The target was the CheY-like chemotaxis protein of Leeuwenhoekiella aestuarii.

Target sequence: MEIEILIVDDDPIFHLMISNLLKNLGVSKIKSILDPKEGLNYLLTHKDVPDILFLDINMPKLSGWQLLDSLNNSKVDLLSMKIYIVTSSIDKYDKDKSKEYNIVNFLNKPLKPNTLRKIVVEF

Starting nanobody, numbered sequentially along the chain: QVQLQESGGGLVQAGGSLRLSCAASGQTFSLDFMGWFRQAPGKEREFVALINLPDGDTYYADSVQGRFTISRDNAETTVYLQMNSLKPEDTAVYYCAALDLNGSSTFDPKLYWGQGTQVTVSS

Here is the predicted structure of the unmutated complex.
Amino acid sequence: MEIEILIVDDDPIFHLMISNLLKNLGVSKIKSILDPKEGLNYLLTHKDVPDILFLDINMPKLSGWQLLDSLNNSKVDLLSMKIYIVTSSIDKYDKDKSKEYNIVNFLNKPLKPNTLRKIVVEF
Amino acid sequence: QVQLQESGGGLVQAGGSLRLSCAASGQTFSLDFMGWFRQAPGKEREFVALINLPDGDTYYADSVQGRFTISRDNAETTVYLQMNSLKPEDTAVYYCAALDLNGSSTFDPKLYWGQGTQVTVSS
Repeated sequence: MEIEILIVDDDPIFHLMISNLLKNLGVSKIKSILDPKEGLNYLLTHKDVPDILFLDINMPKLSGWQLLDSLNNSKVDLLSMKIYIVTSSIDKYDKDKSKEYNIVNFLNKPLKPNTLRKIVVEF
Repeated sequence: QVQLQESGGGLVQAGGSLRLSCAASGQTFSLDFMGWFRQAPGKEREFVALINLPDGDTYYADSVQGRFTISRDNAETTVYLQMNSLKPEDTAVYYCAALDLNGSSTFDPKLYWGQGTQVTVSS
């Protein structure tokens, strides 16, 4: 089964880096969205959720937590999607907020290739 | 399809300067970003600089901030990397990259790489 990965992050450098790494691992179903409101709309309107979501927290106009809150108030099946939070730093609020959601892990920027390999291989 | 051709690499003494060029050809009007990555022997490819082609916004790795400048020639879709105050640690193969995100509507952002140009900084 070919995995489908959605990436929502306002940083174009992150999209370049992670897309290169994922393509080198043989992942071909990558969706890259810079605007978090477009990311939310994609998730709200798609019939099937992606297998993996890589989600930045600190984005303008809509934070990653606000995106998850909006999805939680919808009919989207958050439990079927593996969610990884990608961030440069994690504070107490982020740790507390993550307990409300089934977050698989927090990933530090810059994302290390071995970390991503383990995620894709173990899926 | 887009093809990328780098030029301008070479050998330079520490403290010196080089200017890299990357010419893009083919269906270049849809490109969102162009920029530079580098790879030293035995290390992972790392981000150097990126320019948003529509609006001209620039992005730099911390390690090159203030020493390197990315710029463009919109008429021919060529980007340049002016590298000043070069250090032995800047020694690497420099790759041009181009990214077409095509917004939120398609899978698989189109990522293009050049063949690379060697930069060697001697002490």

All structures and outcomes here were predicted by computer, and none was tested experimentally.

The first trial made P109T in the binder's CDR3, where proline had touched target I30 and formed a backbone hydrogen bond with target K23. Computed binding rose sharply, and this variant became the incumbent. Threonine kept those contacts and added hydrogen bonds to target I30 and S32, while binder F107 gained target I5, L6 and P50. The backbone NH and hydroxyl, both missing in proline, probably allowed the closer pairing.

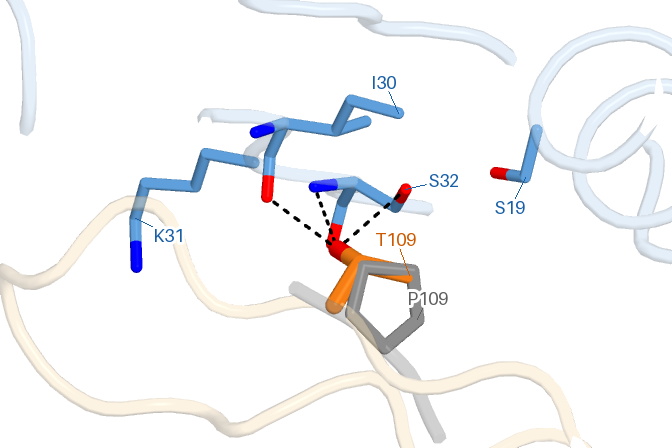
P109T near target I30, K31 and S32, with the old side chain gray, the new one orange and target residues blue. In every panel, a dashed line is a polar contact in that particular model; the text goes by what most predictions agree on, which may be fewer bonds.

Next came L99Y, G103E and L111G. Both leucines had rested against target L16, with L111 also reaching S19, N20 and K23, while G103 had grazed target K31. The variant was a far poorer predicted binder. It could not be placed reliably, so lost leucine packing is only a possible cause.

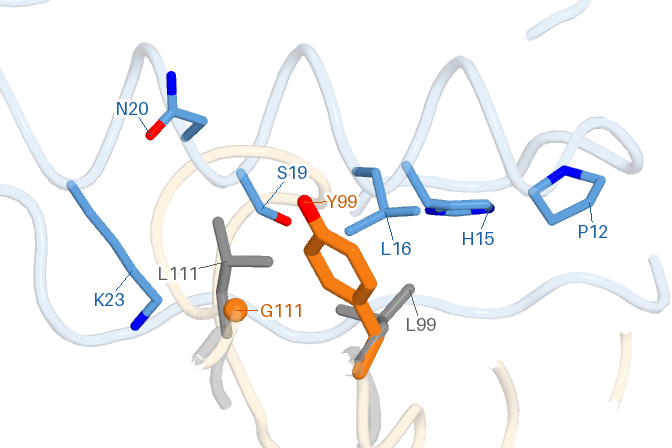
L111G and L99Y overlaid on the incumbent's pose, near target L16, S19 and N20.

Trial 3 combined Y59M, L99G and F107Y. Y59 had contacted target P12 and I13, L99 target L16, and F107 a broad target patch including I5, L6, I30, Y42 and P50. Computed binding fell steeply. The nanobody docked differently, with M59 against target P12, H15 and L34 and neither G99 nor Y107 holding a contact, suggesting that CDR3 had lost its anchors.

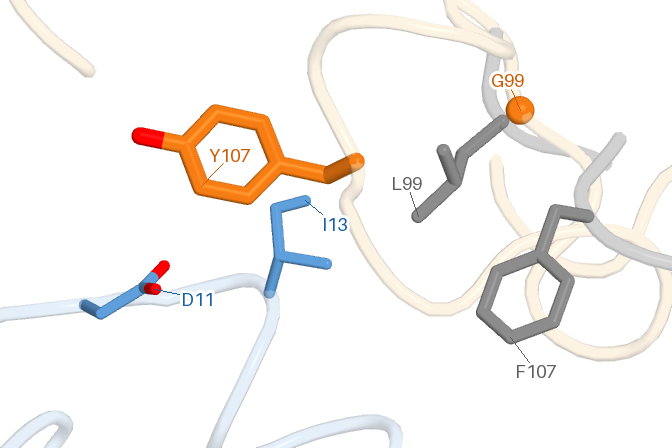
F107Y and L99G near target D11 and I13, with the incumbent overlaid on the variant's pose.

L101F, D108N and L111F followed. L101 had touched target L34, D108 had paired with the backbone of target I30, and L111 had lain along the target helix carrying L16. This was a poorer predicted binder. F101 added target S32, F111 moved to target H15, S19 and I30, and N108 lost the backbone bond. The larger rings may have displaced the loop.

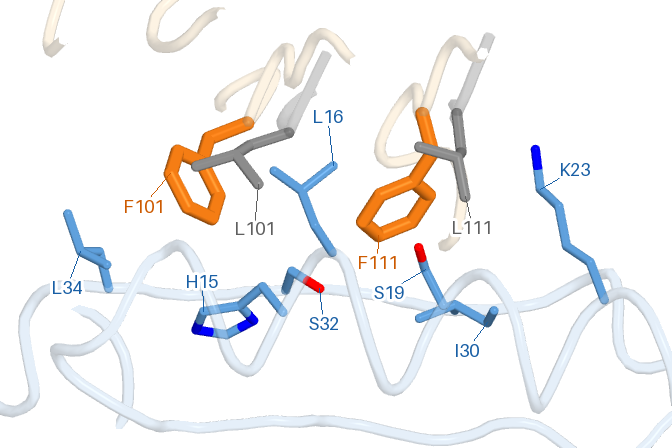
L111F and L101F near target H15, S19, I30, S32 and L34.

Trial 5 made L99H, D108Y and T109R, replacing the leucine on target L16 and two residues bonded to the backbone of target I30. Computed binding went far down, and no dependable pose emerged. Losing the threonine hydroxyl may have contributed, but the three effects could not be separated.

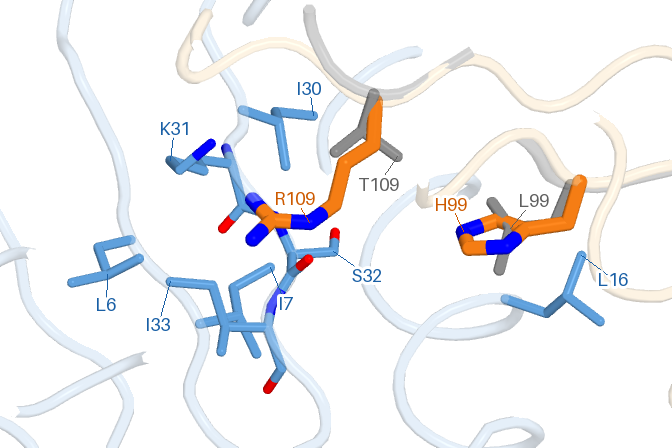
T109R and L99H overlaid on the incumbent's pose, near target L16, I30 and S32.

L99H was then tried with N102K and F107S. L99 had met target L16, N102 had brushed target K31, and F107 had covered the patch around target I30. The result was a much poorer predicted binder. In a different pose, H99 contacted target D11 and I13, while K102 and S107 had no lasting partners. Serine was probably too small and polar to replace the ring.

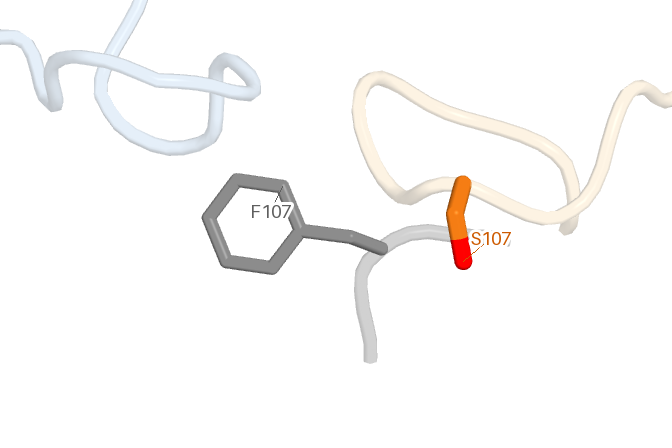
F107S, with the incumbent overlaid on the variant's pose.

Trial 7 brought L99Y, S105M and T109V. L99 had touched target L16, S105 had skimmed target K31 and Y42, and T109 had hydrogen-bonded to target K23, I30 and S32. Computed binding went down. Y99 kept target L16 and bonded to the backbone of target P12, M105 made little contact, and V109 kept only its main-chain hydrogen bonds. Valine resembles threonine without the hydroxyl, which suggests that this group mattered, though it was not tested alone.

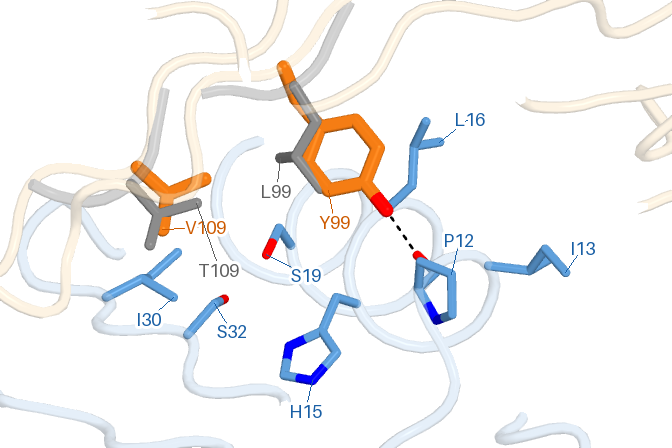
T109V and L99Y near target P12, L16, I30 and S32.

L50Y, S105M and F107H came next. In CDR2, L50 had contacted target P12, I13 and L16, while S105 had sat at the edge of the patch covered by binder F107. Predicted binding dropped heavily. With no reliable pose to inspect, crowding at position 50 and a more polar ring at 107 remained guesses.

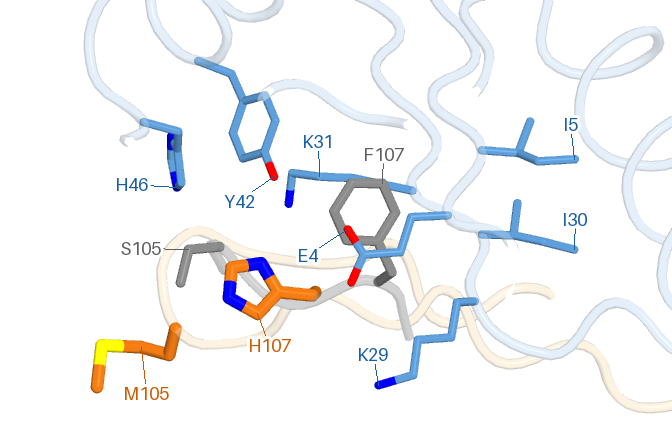
F107H and S105M overlaid on the incumbent's pose, near target I30, K31 and Y42.

Trial 9 made L99G alone, removing a side chain that had leaned on target L16. The variant was a far poorer predicted binder. Glycine held no contact and the pose shifted, with binder F33 trading target P12 and L34 for L16. The leucine apparently helped seat the surrounding interface.

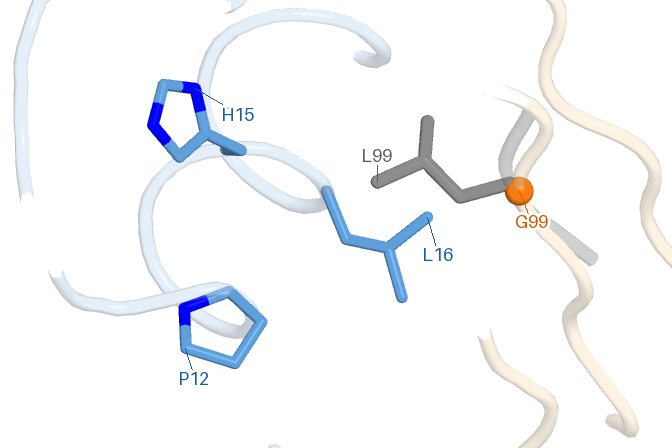
L99G near target P12, H15 and L16.

N102G, G103S and D108N changed two residues that had grazed target K31 and one paired with the backbone of target I30. Computed binding went up, and all three mutations entered the incumbent. S103 gained a backbone hydrogen bond to target K31, and N108 kept the pairing. The bond to target K23 passed from binder T109 to L111, and T109 lost one bond to target S32. The loop may have settled more favorably, but no single mutation could be credited.

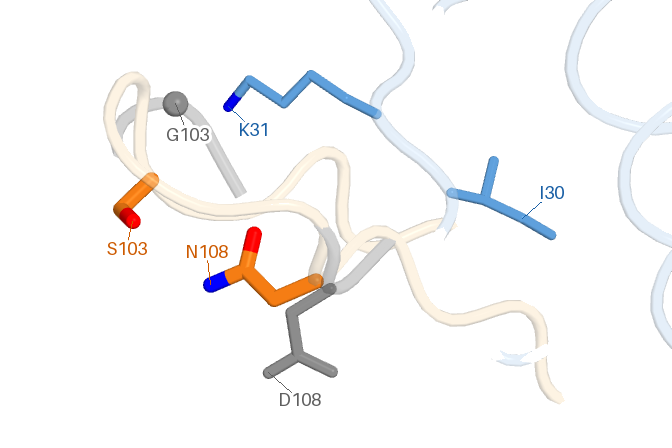
D108N and G103S near target I30 and K31.

Trial 11 made L99I, L101K and S103Y. The old residues had contacted, respectively, target L16, target S32 and L34, and target K31. This proved a much poorer predicted binder. I99 still met target L16 and added H15, K101 kept target L34 but lost S32, and Y103 retained the backbone bond. Such modest changes did not explain the size of the loss.

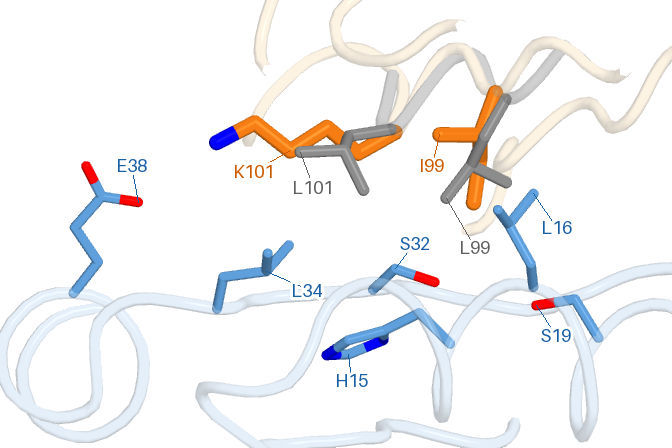
L99I and L101K near target H15, L16, S32 and L34.

In CDR1, F33Y added a hydroxyl to a ring that had rested on target P12 and L34. Computed binding was essentially unchanged, and the incumbent stayed. Tyrosine made the same contacts, so the ring itself probably did the work.

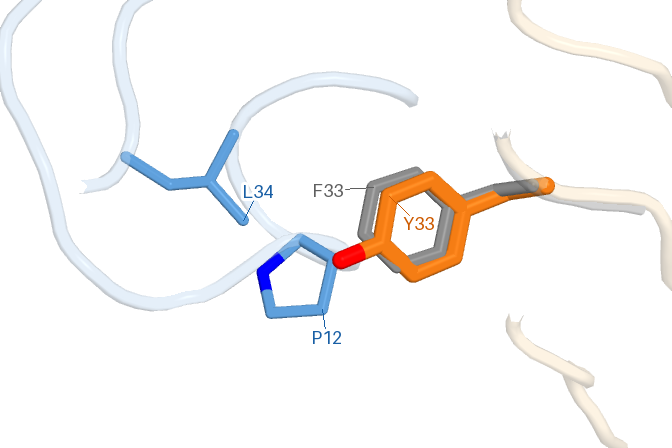
F33Y beside target P12 and L34.

K110P replaced a CDR3 lysine that had no persistent target contact. Computed binding fell sharply. Proline made no contact either, although binder Y59 lost target P12 and binder E44 gained target P113. Proline restricts the backbone and removes its NH, which may have distorted the loop beside binder T109.

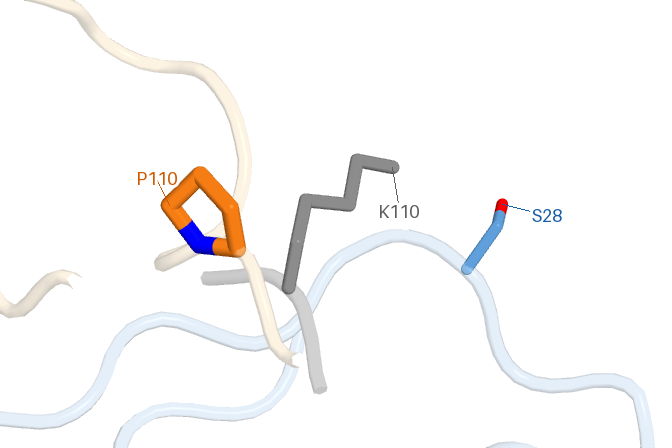
K110P near target S28.

Trial 14, A97I, enlarged a residue that had only just reached target L16. It gave a poorer predicted binder. I97 now pressed against that leucine while binder L111 lost it, suggesting that the extra bulk displaced a neighbor.

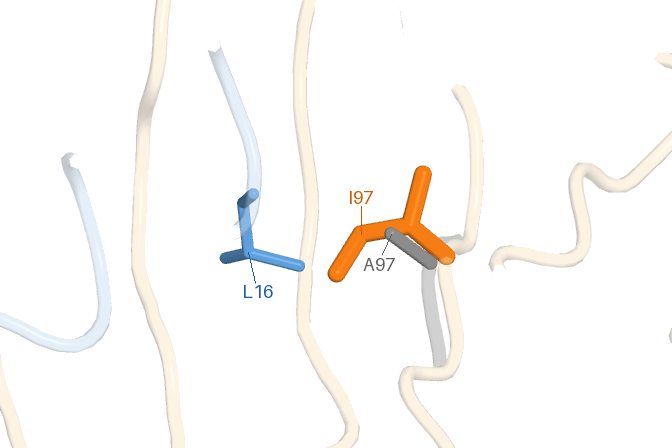
A97I beside target L16.

F29S, S104P and S105D followed. F29 had no stable target contact, and both serines had lightly touched target K31, Y42 and H46. The variant was a better predicted binder and became the incumbent. D105 hydrogen-bonded to target H46, binder P104 and T106 gained backbone bonds to target K31, and S29 stayed out of contact. Proline may have steadied the loop while aspartate supplied a partner for histidine, though neither was tested alone.

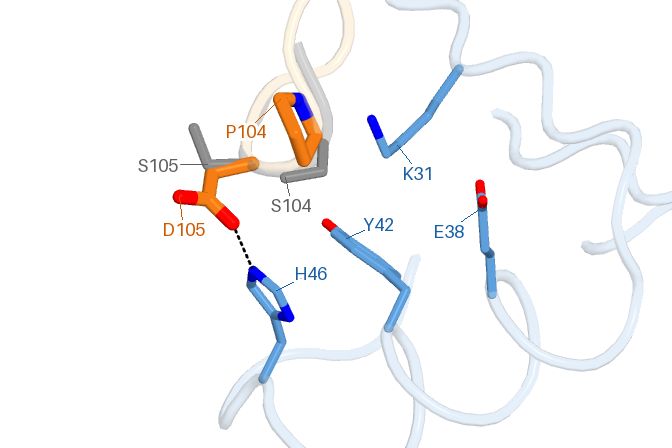
S105D and S104P near target K31, E38, Y42 and H46.

Trial 16 made N108K, at the residue paired with the backbone of target I30. Predicted binding declined. The pairing survived, so the contacts offered no explanation, although a positive charge might be unwelcome near target K29 and K31.

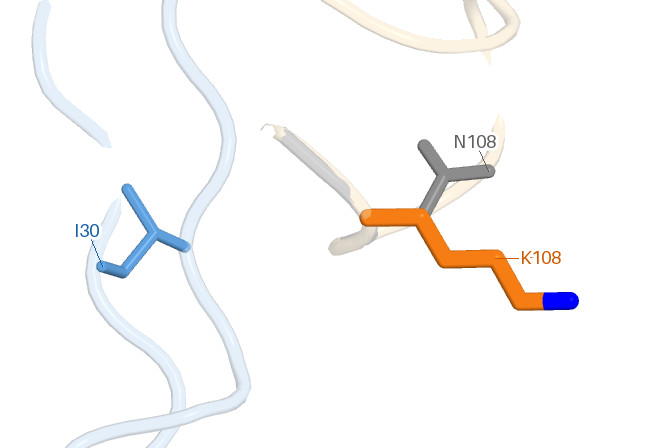
N108K beside target I30.

L101G, S103I and N108R altered the leucine on target S32 and L34 and the residues bonded to target K31 and I30. Computed binding went down steeply. The variant had no trustworthy pose, leaving lost packing and added positive charge as unconfirmed causes.

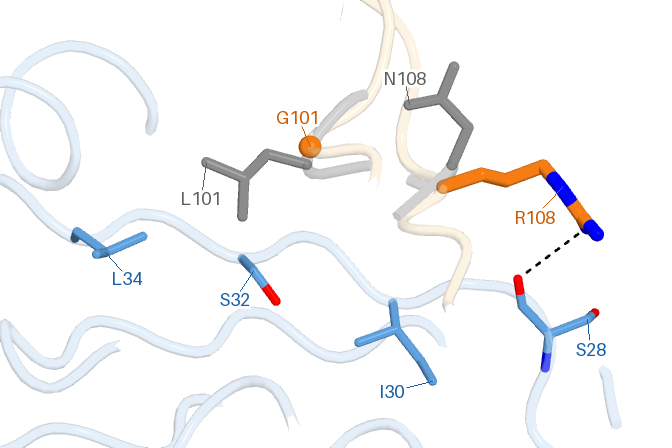
N108R and L101G overlaid on the incumbent's pose, near target I30, S32 and L34.

Trial 18 combined L31I in CDR1 with N52R and P54S in CDR2, at positions that had not consistently touched the target. Predicted binding stayed about level, and the incumbent was retained. The new residues also stayed off the interface, probably explaining the tolerance.

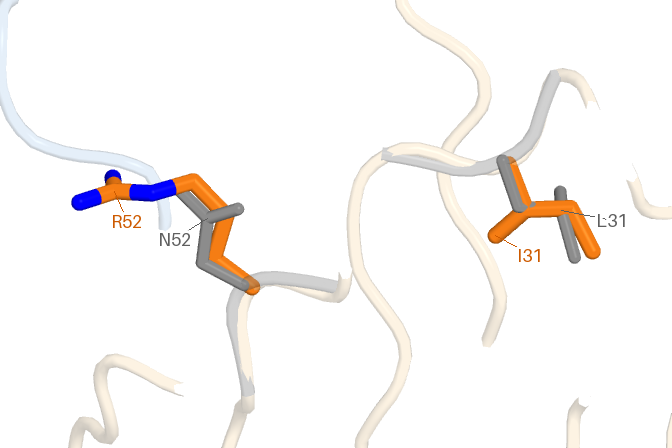
N52R and L31I in the binder.

The best design was therefore the one from trial 15, carrying F29S, N102G, G103S, S104P, S105D, D108N and P109T. It was a far better predicted binder than the starting nanobody.

Final sequence: QVQLQESGGGLVQAGGSLRLSCAASGQTSSLDFMGWFRQAPGKEREFVALINLPDGDTYYADSVQGRFTISRDNAETTVYLQMNSLKPEDTAVYYCAALDLGSPDTFNTKLYWGQGTQVTVSS

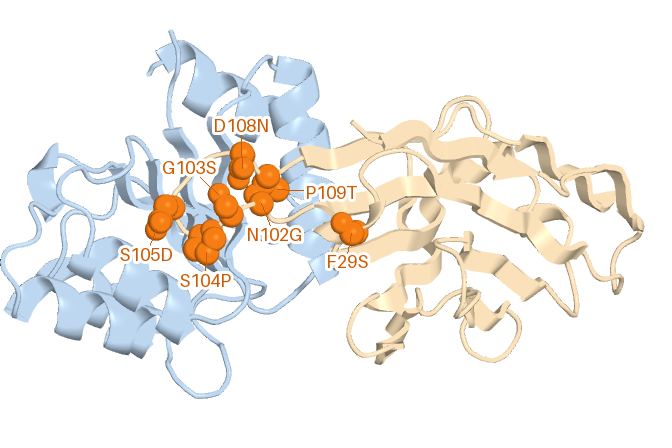
The final complex, with the target pale blue, the binder pale orange and side chains that differ from the start as orange spheres.

Against this target, the predictions favored a CDR3 that hydrogen-bonded along the target strand from I30 to S32. Threonine at binder position 109 gave the clearest gain. Binder S103, P104, T106 and N108 supplied further backbone bonds and D105 reached target H46, although the mutations among these were favored only in groups.

Hydrophobic side chains carried much of the rest: binder L99 on target L16, L101 on target L34, F107 on the patch around target I30, and L111 along the target helix. Only L99 was tested alone. Binder F37, F47, L50, Y59 and W113 also covered that helix, and position 33 accepted phenylalanine or tyrosine.

In the binder, the predictions argued against glycine at 99, isoleucine at 97, lysine at 108 and proline at 110. Every combination that replaced L99, L101, F107, T109 or L111 also lowered computed binding, making these the side chains to preserve.